# A nanobody against a KTSC domain-containing protein

The starting design was a nanobody modelled against a KTSC domain-containing protein from Sphingomonadales, whose sequence here may represent a single domain.

Target: MRAAKLNSSAIARILYDDEARTLSIWFHGSGRYVYFDVPREVFDSLRDAPSAGLYFRDKVKGRYRCISDPDRKRFRPADAA

Starting nanobody: QVQLQESGGGLVQAGGSLRLSCAASGHTSSINIYGWFRQAPGKEREFVGAIEVRLGTTSYADSVKDRFTISRDNAKNTVYLEMNNLKPEDTAVYYCAAELYLYDDDDDENDKFYWGQGTQVTVSS

Co-folded model of the target and the binder:
Amino acid sequence: MRAAKLNSSAIARILYDDEARTLSIWFHGSGRYVYFDVPREVFDSLRDAPSAGLYFRDKVKGRYRCISDPDRKRFRPADAA
Amino acid sequence: QVQLQESGGGLVQAGGSLRLSCAASGHTSSINIYGWFRQAPGKEREFVGAIEVRLGTTSYADSVKDRFTISRDNAKNTVYLEMNNLKPEDTAVYYCAAELYLYDDDDDENDKFYWGQGTQVTVSS
């Protein structure tokens, strides 16, 4: 598992599962999407991109099948108590 | 901890059908997503399809769209892969996977996919 919190107006966090070859993206305010069959290089590039939002739009959006997981929008359940 | 057990694999002629089953046990109430993946000899494991538990939303790889259907029996904690119009290129070991939503702050190691042992599907020409 490889994780990064991003300094981006669009994307809060990304997670890559090397075994499943999945890229999870948490968008600000909208929860998690899981992208399938994503090369590890795409995660590395998204993590290091000058604009993660533009990289996502140009290189990820529409290129990989994905599924929305709206219940995974919280990062800090203890803070909610 | 989740355990997954696939069944229903076998040998089938091209154009035939099979239904795979994946029975989940353990902390099944924490499962957010079930997935089906496959791996042919000499190839990387590839996505086949997935179902999100709460809404029932599905997603499929382009290579299997309209031929494969994922369904779930919530009462039995079982996910199915119905495969129709099978082709020799569908020959692979098929894996069931589940991703858990475990209540833990920023600990990403608790959010990994758990895997079954796989079941062989062989499609003869």

Numbering runs sequentially along each chain and follows no antibody scheme. The nanobody sat side-on, with framework residues F37, F47 and W115 against a strand-rich target surface including A20 and F36. CDR2 lay along target C66 to D71, while the acidic CDR3 formed salt bridges with target R13, R32, R72 and R76.

All structures and binding effects described here are model predictions, not experimental findings. Each mutant was built on, and compared with, the best design so far, called the incumbent.

## 1. F113W

In the starting design, F113 of CDR3 rested against target A20. Replacing it with tryptophan was predicted to be helpful, and the mutant became the incumbent. W113 packed against target D17, A20, T22 and F36 and hydrogen-bonded to T22. The indole probably covered this patch more fully, and it offered a hydrogen-bond donor that phenylalanine lacks.

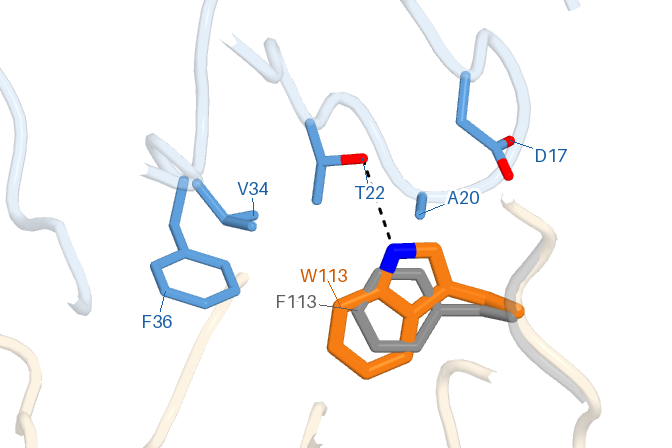
F113W beside target D17, A20, T22, V34 and F36, with the old side chain gray, the new one orange and target residues blue. Each close-up shows one of several predicted models, with close polar atoms joined by dashes; a bond that most other predictions lack is treated as absent in the text.

## 2. S59A+Y101V

S59 of CDR2 hydrogen-bonded to the backbone of target C66 and touched I67, while Y101 of CDR3 bonded to the target's K73 backbone. The replacements were predicted to be harmless, and the incumbent stayed. A59 only grazed its neighbours, and V101 leaned on target R72. Both hydrogen bonds vanished, suggesting that they mattered little or that new packing compensated.

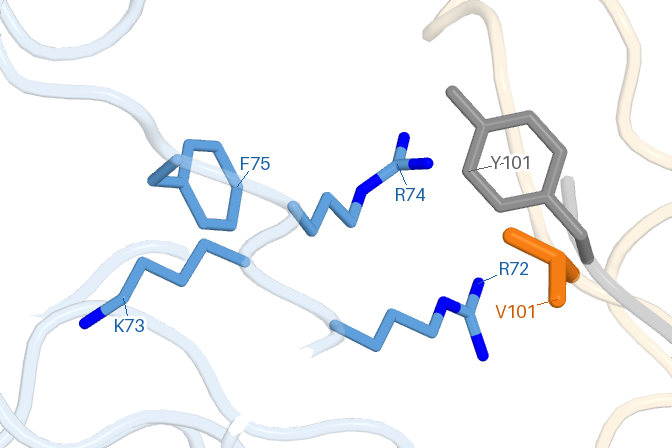
Y101V near target R72, K73, R74 and F75.

## 3. S59R+L102T

This mutant changed S59, with its contacts to target C66 and I67, along with CDR3's L102, which brushed target K73 and R74. The pair was predicted to be harmful and was dropped. R59 preserved the serine's contacts, and T102 lightly touched target W26. These contacts did not explain the loss, and neither replacement could be singled out.

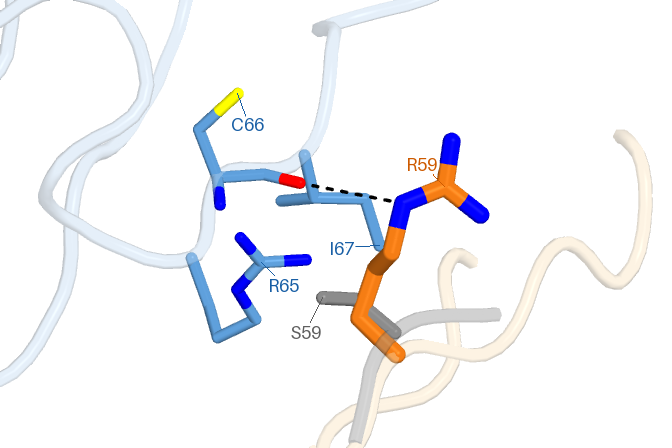
S59R beside target R65, C66 and I67.

## 4. N32A

N32 of CDR1 made only glancing contact with target R32 and D69 in the incumbent. Alanine here was predicted to be harmless but was not adopted. A32 still skimmed target D69, so the amide had apparently contributed little in this pose.

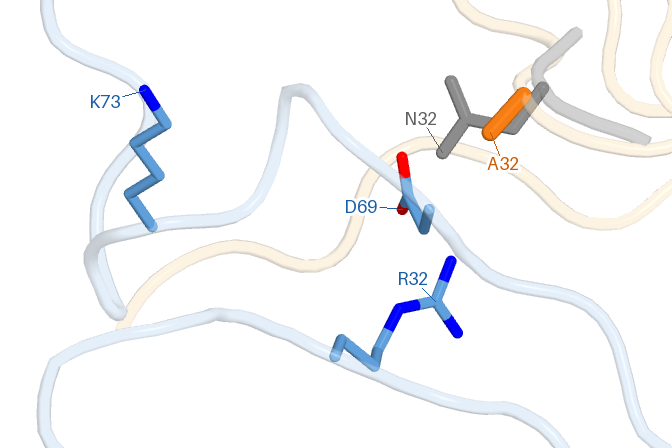
N32A near target R32, D69 and K73.

## 5. Y103M

Y103 of CDR3 packed on target F75 and made a backbone hydrogen bond with target R74. Methionine was predicted to be harmless, leaving the incumbent in place. M103 found no stable partner, which suggested that the tyrosine's contacts were peripheral.

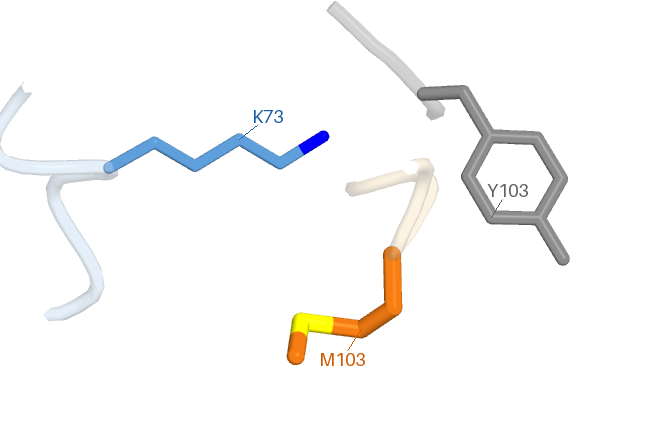
Y103M near target K73, with the old binder laid onto the new pose.

## 6. E52R+R54K

In CDR2, E52 packed on target I67 close to the like charge of D69, and R54 formed a salt bridge with target D71. The double replacement was predicted to be harmless and was not kept. R52 formed salt bridges with target D69 and D71, while K54 retained the D71 bridge. Matching the charges brought no evident gain, perhaps because exposed ion pairs barely repay the cost of shedding water.

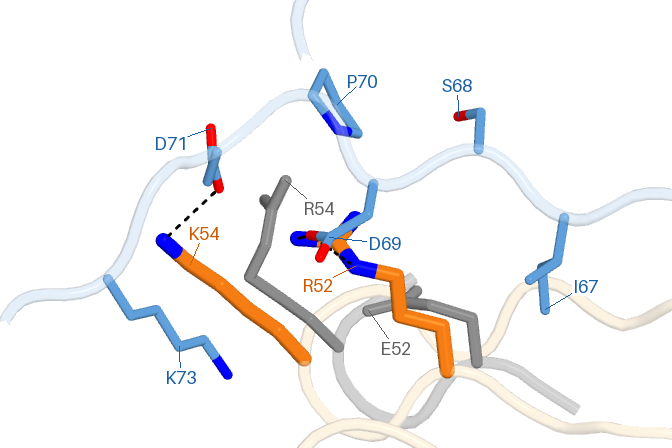
E52R+R54K alongside target I67 to D71 and K73.

## 7. T57G+S59P

T57 of CDR2 lay at the fringe of target I67, near the bond between S59 and the target's C66 backbone. Glycine and proline at these positions were predicted to be harmful, so the incumbent remained. G57 still brushed target I67, and P59 packed on C66 and I67 without the hydrogen bond. Since the alanine mutant had tolerated losing that bond, a disturbed nanobody backbone seemed likelier: glycine adds flexibility, and proline restricts geometry.

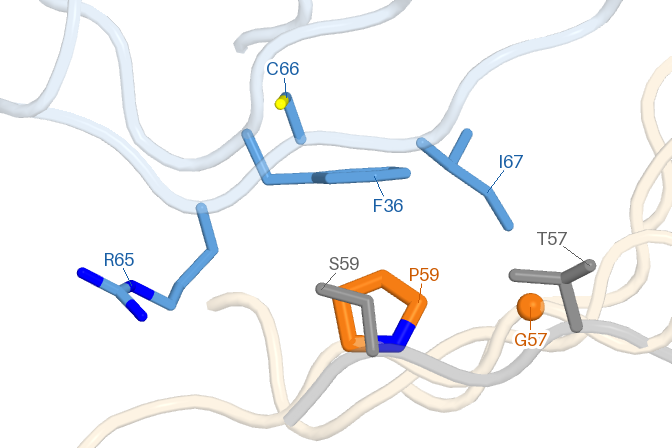
T57G+S59P near target F36, R65, C66 and I67.

## 8. L102R

L102 made marginal contact with target K73 and R74. Arginine was predicted to be harmless and was not carried forward. R102 had no lasting contact with the target, presumably leaving its charge in solvent.

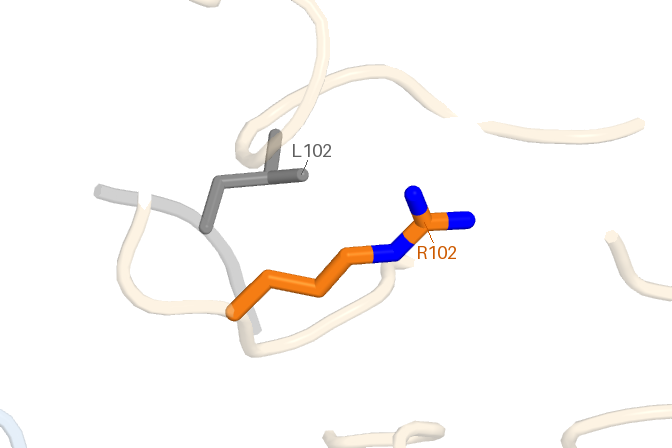
L102R, with no target residue close enough to be drawn.

## 9. N32K+T57Y

Both original residues were loosely engaged, N32 with target R32 and D69, and T57 with target I67. The mutant's changes were predicted to be harmless, and the incumbent held. Y57 packed on target I67 and S68, while K32 approached D69 and D71 without forming a salt bridge. Extra coverage at this edge seemed to be worth little.

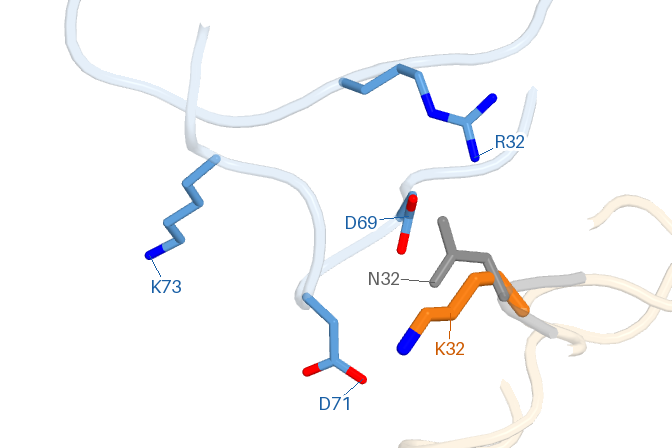
N32K near target R32, D69, D71 and K73.

## 10. Y101P+N110M

Within CDR3, Y101 bonded to the target's K73 backbone, and N110 just reached target M1. Together the replacements were predicted to be helpful, and both entered the incumbent. The pose shifted, with M110 packing on target M1 and L15 and P101 only grazing R72. Methionine plausibly buried nonpolar surface, and proline may have stiffened the loop, but their effects could not be separated.

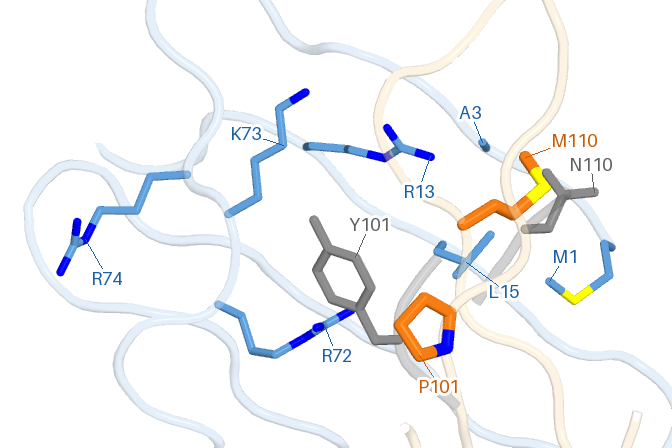
Y101P+N110M with target M1, A3, R13, L15, R72, K73 and R74.

## 11. E52L+D111F

E52 still lay against target I67 near the acidic D69, while D111 of CDR3 formed salt bridges with target R32 and R72. Exchanging both acids for nonpolar residues was predicted to be helpful, and this mutant became the incumbent. L52 packed on target D69, and F111 on target W26, R32 and R72. The nanobody's N32 gained hydrogen bonds to target D69 and R72, and its R54 switched from target D71 to D69.

An aromatic ring can pack against both tryptophan and arginine, which may have outweighed the lost salt bridges. Leucine also removed a likely repulsion, so the credit belonged to the pair.

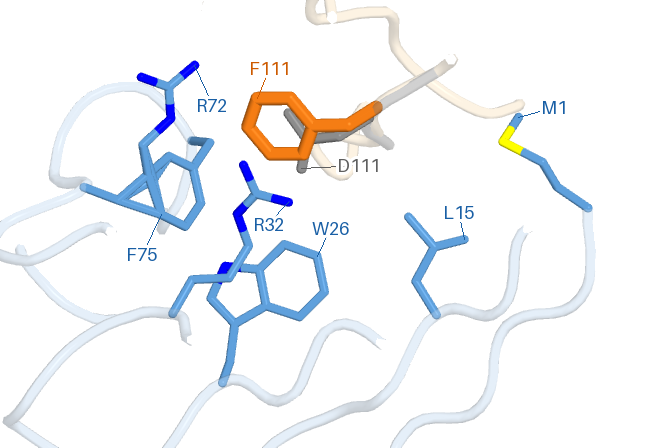
D111F among target M1, L15, W26, R32, R72 and F75.

## 12. N32L+I33V

N32 now bonded to target D69 and R72, and its CDR1 neighbour I33 skimmed target R32, V34 and I67. These replacements were predicted to be harmful and were discarded. L32 lost the hydrogen bonds and packed on target K73, while V33 only brushed target R32. A bulky nonpolar group may have suited this charged site poorly, although shortening I33 could equally have been responsible.

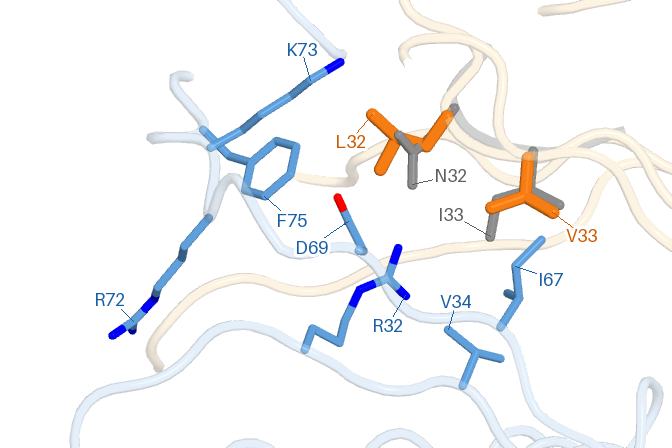
N32L+I33V near target R32, V34, I67, D69, R72, K73 and F75.

## 13. D108T+K112R

In CDR3, D108 formed a salt bridge with target K5, and K112 lightly touched target M1 and D17. The pair was predicted to be harmless, and the incumbent was unchanged. T108 merely grazed target K5 and R13, and R112 had no consistent partner. The K5 bridge appeared dispensable.

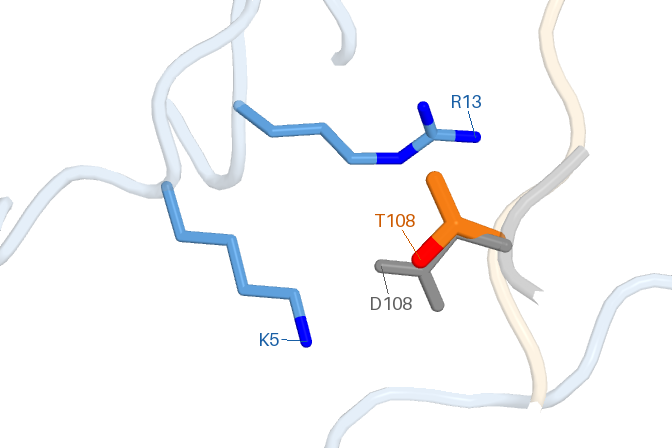
D108T beside target K5 and R13.

## 14. L52Y+D108S

L52 rested on target D69, and D108 paired with target K5. Tyrosine and serine were predicted to be harmless but did not displace the incumbent. Y52 packed on target I67, D69 and P70 and hydrogen-bonded to D69 and D71, while S108 disengaged. The nanobody's R54 lost its hold on target D69 and P70 and returned to D71, so the tyrosine may simply have traded one set of contacts for another.

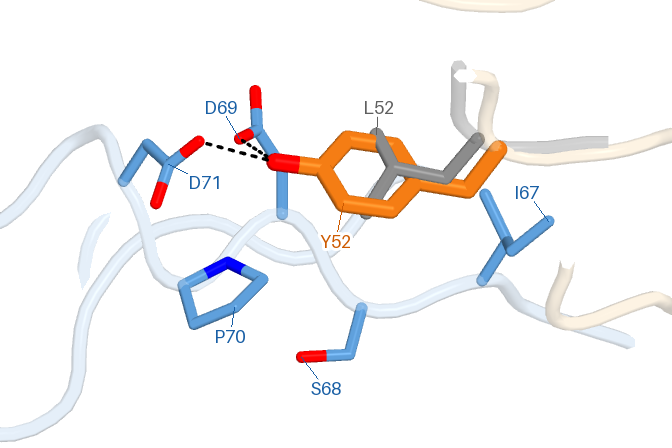
L52Y alongside target I67 to D71.

## 15. N32A+R54S

N32 bonded to target D69 and R72. R54 paired with target D69 and bonded to the P70 backbone, but lay near the like charge of target R72. Shortening both was predicted to be harmless, and the incumbent stayed. A32 and S54 kept only faint contacts. This polar network was apparently expendable, so lost hydrogen bonds alone were unlikely to explain the N32L+I33V result.

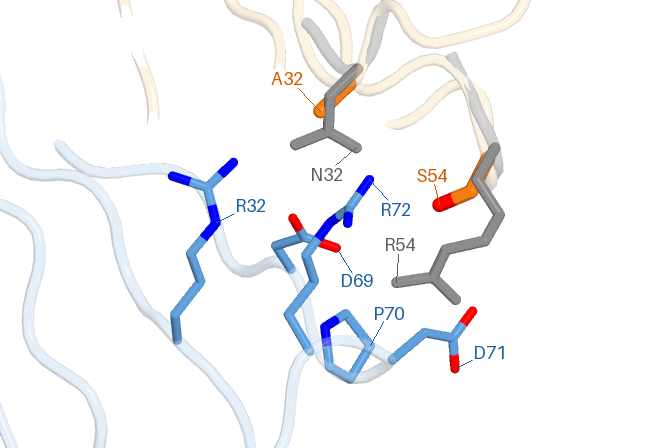
N32A+R54S near target R32 and D69 to R72.

## 16. R54S+W113F

R54 engaged target D69 and P70, while W113 covered target D17, A20, T22 and F36. This combination was predicted to be harmless and was not adopted. S54 lost contact, and F113 packed on target A20 and T22 with a backbone hydrogen bond to D17. Tryptophan's earlier advantage did not reappear, perhaps because phenylalanine sat better in the shifted pose or the R54S replacement masked a loss.

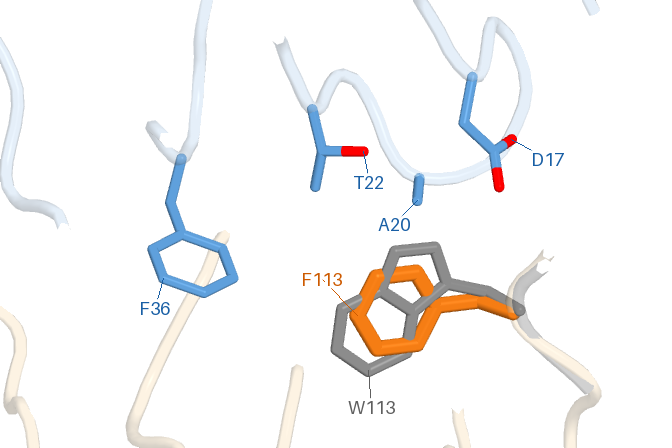
W113F beside target D17, A20, T22 and F36.

## 17. A50M+L52F

In CDR2, A50 packed on target F36, and L52 on target D69. Enlarging both was predicted to be harmful, and the mutant was set aside. M50 touched target F36 and I67, and F52 stayed on D69, while the nanobody's E44 lost its salt bridge to target R21. Because tyrosine had been tolerated at 52, crowding by methionine was a plausible but untested explanation.

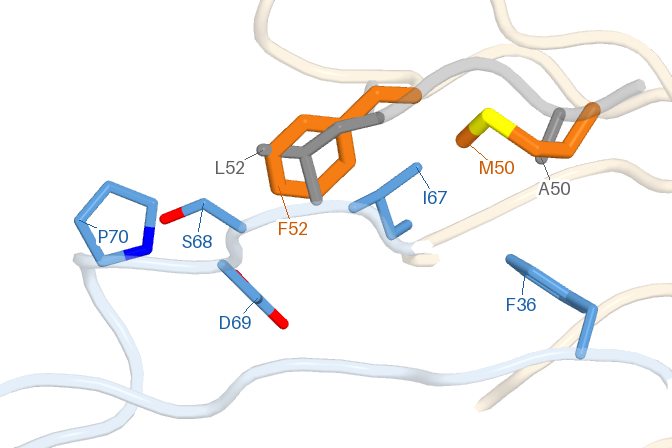
A50M+L52F near target F36 and I67 to P70.

## What the target wants from a binder

The best design was mutant 11, carrying E52L+Y101P+N110M+D111F+F113W. It was predicted to be a large improvement on the start, with a confidently modelled interface.

Final nanobody: QVQLQESGGGLVQAGGSLRLSCAASGHTSSINIYGWFRQAPGKEREFVGAILVRLGTTSYADSVKDRFTISRDNAKNTVYLEMNNLKPEDTAVYYCAAELPLYDDDDDEMFKWYWGQGTQVTVSS

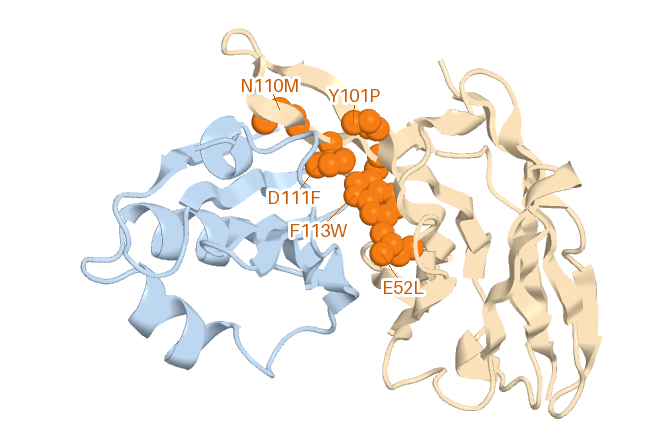
The final complex, with the target pale blue, the nanobody pale orange and the side chains that differ from the start as orange spheres.

The predictions favored nonpolar packing from CDR3: methionine at 110 against target A3 and L15, phenylalanine at 111 against target W26, R32 and R72, and an aromatic at 113 over target A20 and T22. Tryptophan at 113 was the only replacement to help in isolation, although phenylalanine later sufficed. Proline at 101 and leucine at 52 each arrived with a partner, and tyrosine also served at 52. The nanobody's F37, F47 and small A50 covered target F36 from start to finish.

Polar contacts from nanobody positions 32, 54, 103 and 108 appeared optional, and extra salt bridges to target D69 and D71 brought no predicted gain. The combinations to avoid put arginine or proline at 59, leucine at 32 beside a shortened 33, or bulk at both 50 and 52, though none of these losses was traced to a single replacement.